# Shaping an antibody Fv against Cas1

The target is the bacterial CRISPR-associated endonuclease Cas1: MTARRMYALRLGEVLPHRDLNVLRGIEGARMKEAYALWANRIGIEWRGRCYDRANPNAADLPNQALNHAASAVEAAAAIAVTATSTIPQLGFIHEDAGHSFVLDIADLYRDAVIIPCAFKAARRIHEHPGENIERTTRRLTGKVLSDQNVIPEMIERIKALIEGHD

The starting Fv is: VH: QVQLVQSGAEVKKPGASVKVSCKASGYGFSGYDIHWVRQAPGQGLEWMGYIYLLDQLIKYNEKFKGKATMTSDTSASTAYMELSSLRSDDTAVYYCARPSGIEEALEYWGQGTTVTVSS VL: DIVMTQSPSTLSASVGDRVTITCKASQSVHKFLAWYQQKPGKAPKLLISDASKLQSGVPSRFSGSGSGTEFTLTISSLQPDDFATYFCQQYLKPPYTFGQGTKLEIK

The predicted pose of the binder on its target:
């Protein structure tokens, strides 16, 4: 409990709610709102998040692109975590701190990188139907990660969490 | 350190065309949109469109479709806007601008390029 | 197109005054609203993004508030450097329309 609260305070604004179920509900609602807003902004059709990971080809183009963009940002987060050498166990944050922490760092970039790159990739496939959604999404996301210095920023954010823990 | 430097002022006759350049430095050029904004003398700001440099997809304000053509040269870190069939009411200052992130507010602006159309 | 309407068109004020400029959108733009300052002969300068986020290097006397369709820019204590024209802009979706501007003049 203390570790989860400290993690929330270190990564974002302090929320008035102390119940973790309420905090998870607020985060879920913000994700749905973010998807809908970005779909409207980019000008793509959005019917909601597809959660069938067992059948990835069943997902429409925006959902396929979200999966590919998320994977690219998670890989970048893994690099950033490794580069900080390795406070391998921020156990006060997660029981399985290695992989779970990588996902938490990646989630900080959902609105800034994952969603915009995915939805722009889906828009591009609509205009160029012969192109591959995975290759297009990974290309756009990878270039944004490089040109906007996302991995160095992730490293600085991880360092700030460690210093604040002290 | 992010800088957008535009080409110099132009004086043109009606019916001519003009191509304004916007050279970017201090950041990864293709990772951001480039927007174009015009301001007629004594008037407000008017959004003309953007080019998303990674996919070369362009969004024009419908008012300028057919008048403006936006292009880029990634190897030169330069965006271009061409105005065709110039009329006297195309007289304005034309700005390029870069947002702070994808589809965000316009944080960095070029110095502006004055285009004057007169007979 | 989302129409952005500023008021007043011109505002006269003295150094030290608190001034407020309003911007109304013809439909909700959520928080995707920016404020710019422009001085004669110069490019616009971004002051506020996301309705209320103060940009780096902008004095703390500037603040923004609002969401949806109604937004305000406030200067808490007007300084000589603040006499300029101010524009709002929505960036929810293209075309990214500007308000018509508010000229802030010395009284």
């Amino acid at each position: 409990m203390t570790a989860r609260r400290m993690y929330a305070l270190r990564l974002g604004e302090v929320l008035p709610h102390r119940d973790l179920n309420v905090l998870r509900g607020i985060e879920g609602a913000r994700m749905k709102e973010a998807y809908a807003l970005w779909a409207n902004r980019i000008g793509i059709e959005w019917r909601g998040r597809c959660y069938d990971r067992a059948n990835p080809n069943a997902a429409d183009l925006p959902n396929q692109a979200l999966n590919h963009a998320a994977s690219a940002v998670e890989a970048a987060a893994a690099i950033a975590v490794t580069a900080t050498s390795t406070i391998p166990q921020l156990g006060f944050i997660h029981e399985d701190a290695g992989h779970s922490f990588v996902l938490d760092i990646a989630d900080l970039y959902r609105d800034a990188v994952i969603i915009p790159c995915a939805f722009k990739a889906a828009r591009r496939i609509h205009e160029h139907p012969g192109e591959n959604i995975e290759r297009t999404t990974r290309r756009l996301t990878g270039k944004v990660l490089s040109d906007q210095n996302v991995i160095p920023e992730m490293i600085e954010r991880i360092k700030a969490l460690i210093e604040g823990h002290d | 350190q992010v800088q957008l430097v535009q080409s110099g002022a132009e004086v043109k006759k009606p019916g001519a065309s003009v191509k304004v350049s916007c050279k970017a430095s201090g950041y990864g050029f293709s990772g951001y949109d480039i927007h174009w904004v015009r301001q007629a003398p004594g008037q407000g700001l008017e959004w003309m469109g953007y080019i998303y440099l990674l996919d070369q997809l362009i969004k024009y304000n419908e008012k300028f479709k057919g008048k403006a053509t936006m292009t880029s040269d990634t190897s030169a870190s330069t965006a271009y806007m061409e105005l065709s069939s110039l009329r006297s009411d195309d007289t304005a200052v034309y700005y390029c601008a870069r947002p702070s992130g994808i589809e965000e507010a316009l944080e960095y602006w070029g110095q502006g390029t004055t285009v004057t159309v007169s007979s | 197109d989302i129409v952005m309407t500023q008021s007043p068109s011109t505002l006269s004020a003295s150094v030290g005054d608190r001034v407020t400029i309003t911007c109304k959108a013809s439909q909700s733009v959520h928080k995707f609203l920016a404020w710019y300052q422009q001085k004669p002969g110069k490019a616009p300068k971004l002051l506020i993004s996301d309705a209320s986020k103060l940009q780096s290097g902008v004095p703390s006397r500037f603040s923004g508030s609002g969401s949806g369709t109604e937004f305000t820019l406030t200067i808490s204590s007007l300084q000589p450097d603040d006499f300029a024209t101010y524009f709002c802009q929505q960036y929810l979706k293209p075309p990214y329309t500007f308000g018509q501007g508010t000229k802030l003049e010395i009284k």

All structures and binding changes here are computed predictions, not experimental observations.

## The heavy-chain loops and CDR-L3

Step 1 is H:E103G in CDR-H3 (H: and L: mark the binder's heavy and light chains, target residues have no prefix, and each chain is numbered sequentially). The glutamate lies against W38, I42 and K120, forms a salt bridge with K120, and shares a backbone hydrogen bond with R41. The calculation strongly disfavors the mutation, and it is dropped. The variant cannot be placed reliably on the target, but losing both charge pairing and packing is a plausible cause.

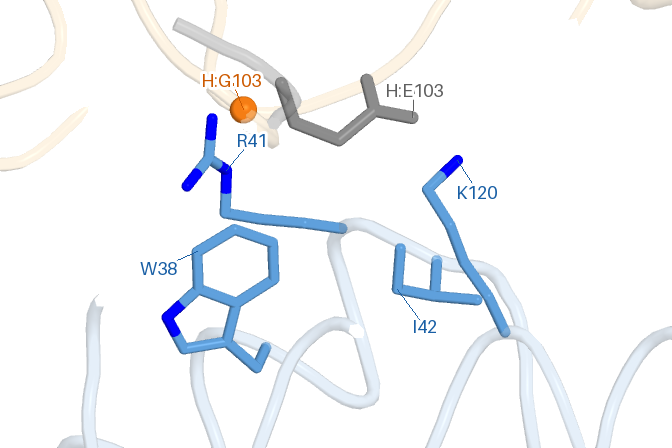
H:E103G is laid onto the earlier design's pose beside W38, R41, I42 and K120, with the old side chain gray, the new residue orange and target residues blue. Each close-up shows one of several predicted models, with close polar atoms joined by dashes; the text counts only contacts that most of the models share.

Step 2, H:L57F, changes a CDR-H2 leucine that rests on the helical residues R123, R124 and E127. This is expected to help, and the variant becomes the best design so far. The phenylalanine touches only R123 and E127, so the gain may come from how well a flat ring fits against those long side chains.

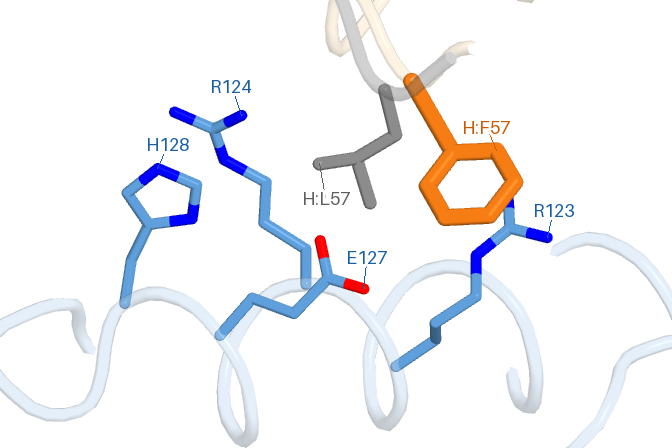
H:L57F is shown with R123, R124, E127 and H128 of the target.

Step 3 makes L:L92F in CDR-L3, where the leucine meets R41 through packing and a backbone hydrogen bond. Predicted binding hardly moves, so the leucine stays. The ring keeps both interactions and reaches L37 and N40, while H:E103 loses contact with I42, perhaps an even trade.

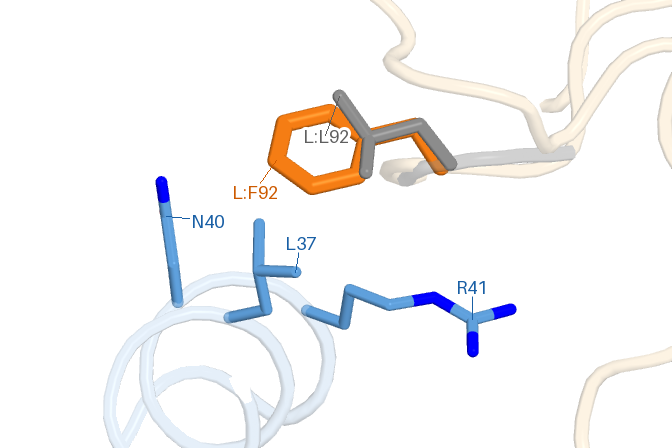
L:L92F is shown with L37, N40 and R41.

In step 4, H:Y52D replaces a CDR-H2 tyrosine that leans on K120. The calculation favors it, and it is carried forward. The aspartate forms salt bridges with K120 and R123, suggesting that this basic helix face prefers a complementary charge to an aromatic ring. Nearby, H:L54 gains V144, H:D55 shifts its packing from R124 to L140, and H:E103 lets go of I42.

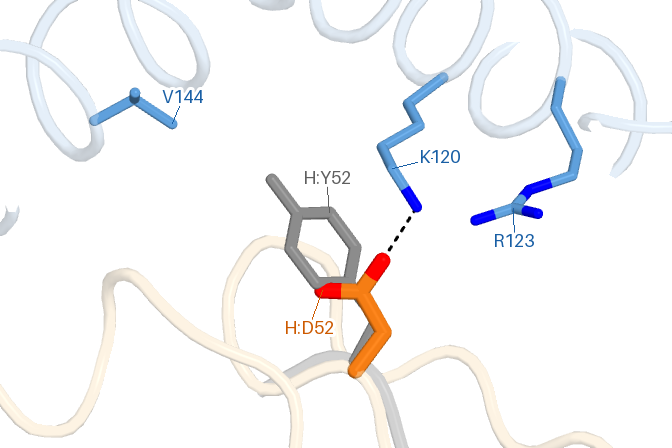
H:Y52D is shown with K120, R123 and V144.

Step 5 combines H:D33A with L:L92F. The CDR-H1 aspartate has no consistent target partner, while the leucine now touches L37 as well as R41. Together they are expected to help, and both join the best design so far. The alanine also lacks a partner, and the phenylalanine repeats the leucine's contacts. Elsewhere, H:E103 gains packing against K120 and H:D52 loses its bridge to R123.

These contacts do not readily explain the gain. Removing a charge from an acidic binding site could matter, but H:D33A is not tested alone, and the neutral result for L:L92F comes from a different background. The credit belongs to the pair.

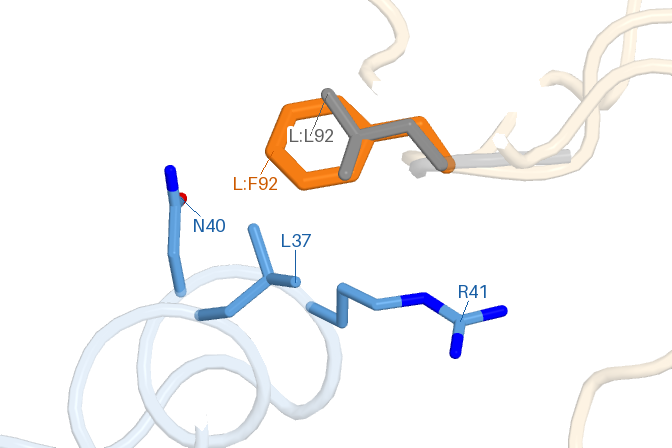
L:L92F is shown beside L37, N40 and R41.

## CDR-H1 and the light-chain patch

Step 6 is H:G31S, at a CDR-H1 glycine with backbone hydrogen bonds to D147 and Q148. The calculation is indifferent, and glycine is retained. Serine preserves those bonds and adds packing against K143, V144 and D147, while H:S30 picks up a hydrogen bond to D147. The backbone interactions, available to either residue, may be what counts here.

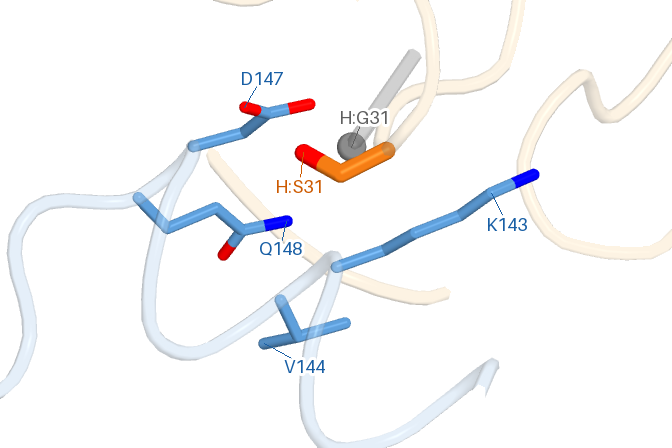
H:G31S is shown with K143, V144, D147 and Q148.

Step 7 pairs L:Y91F with L:F92Y. Both existing residues make backbone hydrogen bonds with R41, and L:F92 also lies against L37 and R41. No real change in binding is expected, and neither mutation is kept. Those contacts all survive, and L:Y92 adds a hydrogen bond to N40, which may merely replace one with water.

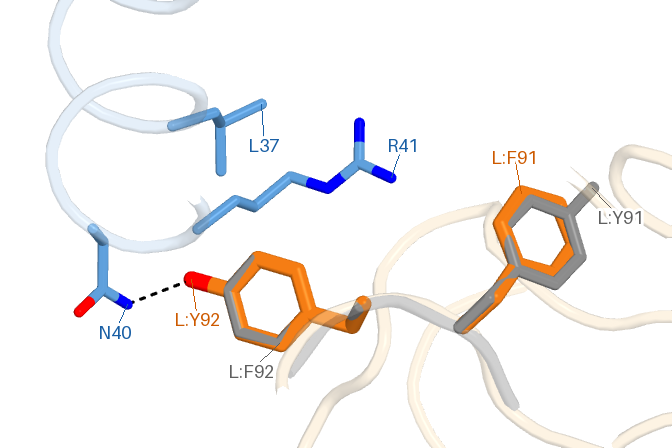
L:F92Y and L:Y91F are shown with L37, N40 and R41.

Step 8 introduces H:G28N and L:H30W. The CDR-H1 glycine only grazes D147, and the CDR-L1 histidine sits on L37. The pair comes out neutral in the calculation and is set aside. Asparagine makes fuller contact with D147 and tryptophan stays on L37, while H:S30 bonds to D147 and L:F92 reaches N40. Extra contact at these edges seems to be worth little.

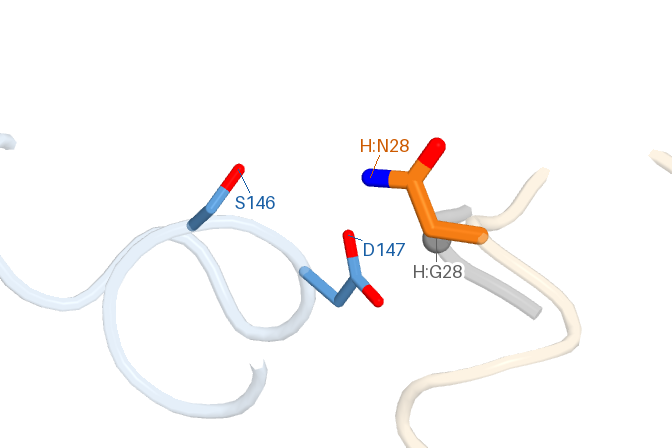
H:G28N is shown with S146 and D147.

## The acidic residues of CDR-H2

Step 9, H:D52E, lengthens the side chain that pairs with K120. It is expected neither to help nor to hurt, so aspartate remains. Glutamate makes the same salt bridge, which suggests that charge matters more here than exact reach.

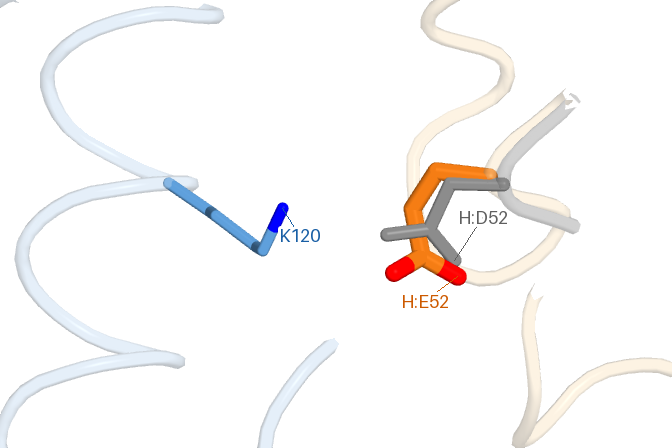
H:D52E is shown with K120.

Step 10 is H:D55I. In the best design so far, this aspartate has a salt bridge to R123, a backbone hydrogen bond with R124 and contact with L140. The mutation is disfavored by the calculation and discarded. Isoleucine keeps the backbone bond and fits against K120, R124 and L140, but cannot pair with R123. Added hydrophobic contact apparently does not repay the lost charge on such a basic surface.

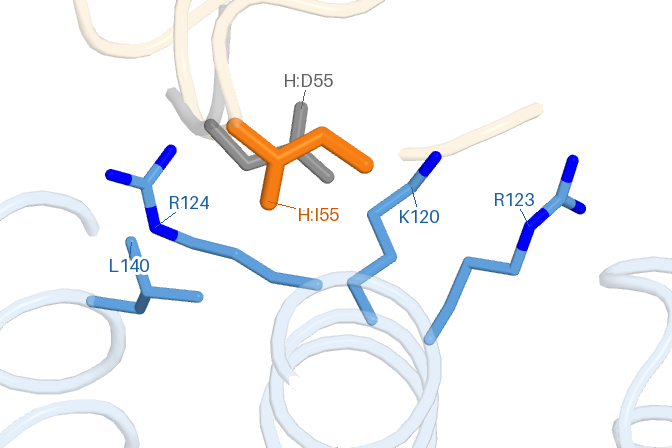
H:D55I is shown with K120, R123, R124 and L140.

## Heavy-chain contacts around K143, V144 and Q148

Step 11 makes H:Y32Q in CDR-H1, where the tyrosine lies against Q148. This is expected to hurt badly, and tyrosine stays. Glutamine scarcely reaches Q148, H:G31 loses its backbone bond to that residue, and both H:I102 and H:E103 lose their packing against K120. New links from H:S30 to D147 and from H:D52 to R123 do not compensate. The spread of losses suggests that the ring braces both CDR-H1 and CDR-H3.

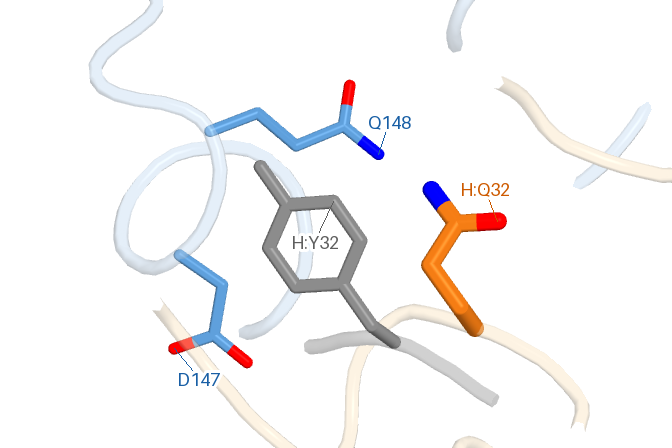
H:Y32Q is shown with D147 and Q148.

Step 12 combines H:Y32F, at that same contact with Q148, and H:I102L, at a CDR-H3 isoleucine nestled among P116, K120 and V144. Predicted binding is essentially unchanged, and the pair is not adopted. Phenylalanine holds Q148, while leucine keeps P116 and V144 but misses K120. Unless the two effects cancel, the tyrosine hydroxyl looks dispensable and a similarly sized aliphatic residue can stand in for H:I102.

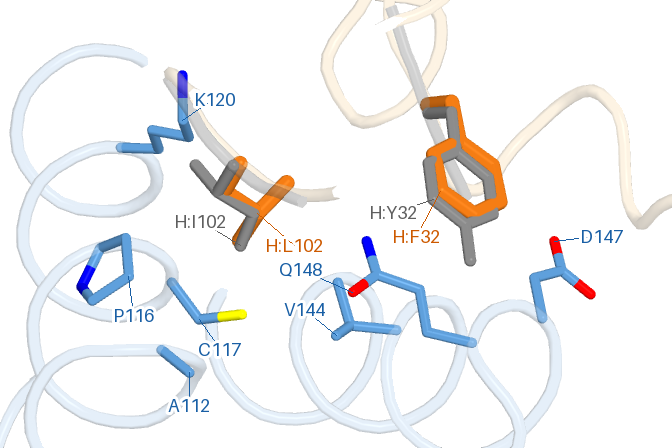
H:I102L and H:Y32F are shown with A112, P116, C117, K120, V144, D147 and Q148.

Step 13 brings together H:G101E and L:H30A. The CDR-H3 glycine just brushes Q148, and the histidine rests on L37. The calculation disfavors this pair by a wide margin, so both are dropped. Glutamate still only brushes Q148, alanine has no lasting target contact, and H:I102 comes away from P116, K120 and V144. Meanwhile, H:D52 gains R123 and H:E104 gains R41. Replacing glycine may distort CDR-H3, and losing histidine may loosen the light chain's hold, but this variant cannot separate the two.

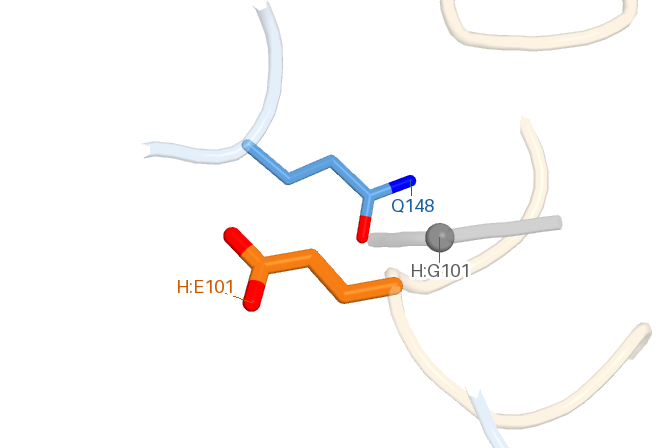
H:G101E is shown with Q148.

Step 14, H:L53Q, alters a CDR-H2 leucine with no persistent target contact. It makes little computed difference and is left behind. Glutamine only skims K143, so the position probably lies too far out to contribute much.

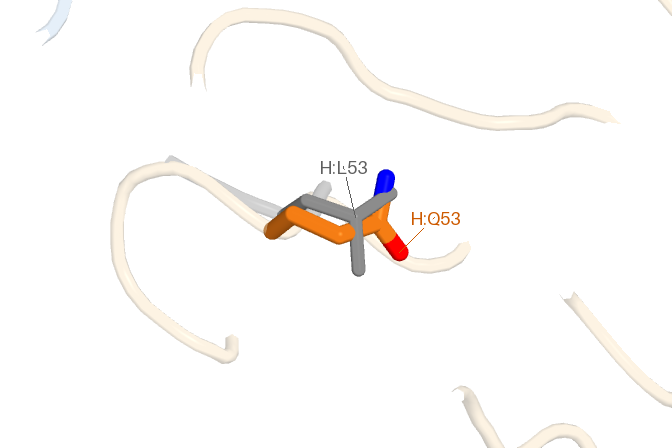
H:L53Q is shown with no target residue near enough to draw.

Step 15 is H:I102Y, at the isoleucine that touches P116, K120 and V144. The mutation is expected to hurt, and isoleucine is retained. Tyrosine keeps those partners and adds W38, and H:D52 regains R123. However, H:E103 loses its packing against K120, and L:F92 loses its backbone bond with R41. Since leucine appears tolerated, the bulkier ring probably fits only by displacing its neighbors.

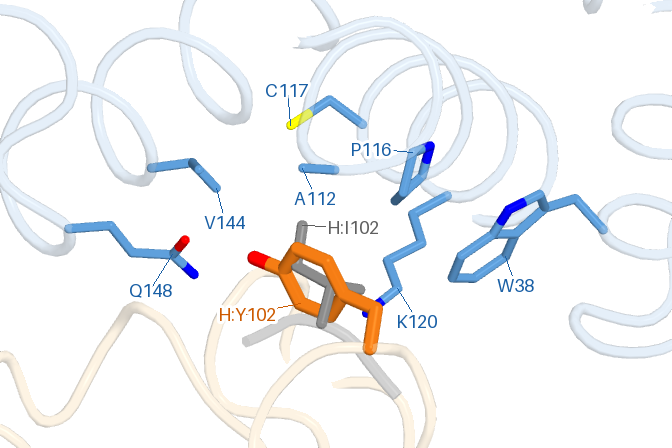
H:I102Y is shown with W38, A112, P116, C117, K120, V144 and Q148.

Step 16 makes H:Q56Y at a CDR-H2 glutamine in marginal contact with R124. The calculation has no clear preference, so glutamine stays. Tyrosine makes a similarly faint contact with K143, consistent with a position on the rim.

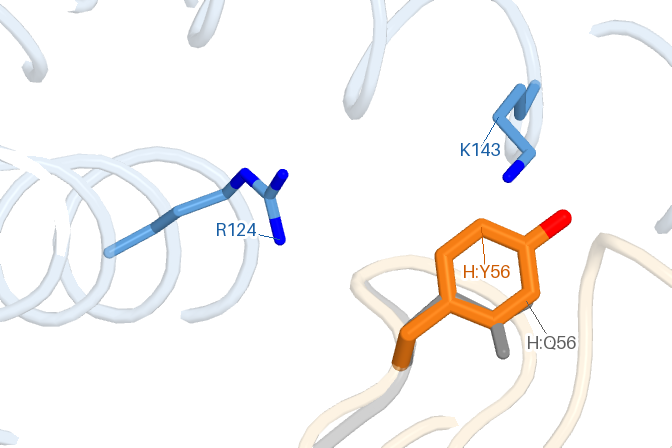
H:Q56Y is shown with R124 and K143.

## The interface as a whole

The best design overall comes from step 5 and carries H:D33A, H:Y52D, H:L57F and L:L92F. The calculation strongly favors it over the start, and its interface is modelled with confidence.

Its sequence is: VH: QVQLVQSGAEVKKPGASVKVSCKASGYGFSGYAIHWVRQAPGQGLEWMGYIDLLDQFIKYNEKFKGKATMTSDTSASTAYMELSSLRSDDTAVYYCARPSGIEEALEYWGQGTTVTVSS VL: DIVMTQSPSTLSASVGDRVTITCKASQSVHKFLAWYQQKPGKAPKLLISDASKLQSGVPSRFSGSGSGTEFTLTISSLQPDDFATYFCQQYFKPPYTFGQGTKLEIK

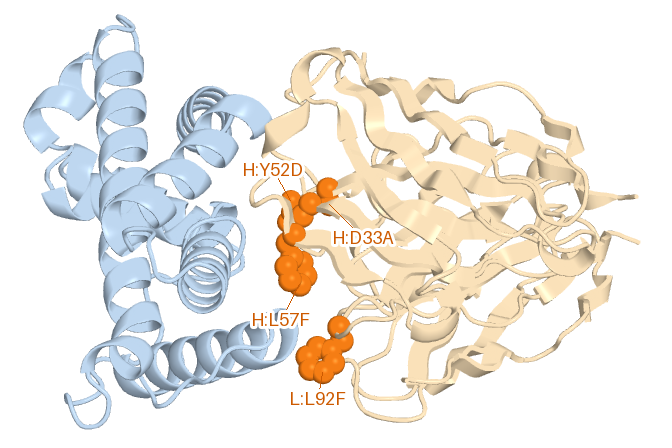
The final complex is shown with the target pale blue, the binder pale orange and side chains that differ from the start as orange spheres.

The predictions favor a binder that meets the basic helix at K120 and R123 with acidic side chains: H:E103, H:D55, and either aspartate or glutamate at H:52. They also favor an aromatic ring at H:57 against R123, a ring at H:32 against Q148, and a medium-sized aliphatic residue at H:102 against P116 and V144. H:L54 covers L140, K143 and V144 in the model, though it is never varied. The light chain holds L37 and R41 through ring side chains and the backbone hydrogen bonds of L:91 and L:92.

The calculation argues against removing the acids at H:103 or H:55, exchanging the H:32 ring for a flexible polar chain, or placing a bulky aromatic at H:102. It also disfavors combining glutamate at H:101 with alanine at L:30. Extra contacts at the rim bring little predicted benefit, so matching the target's charge and keeping CDR-H3 seated come first.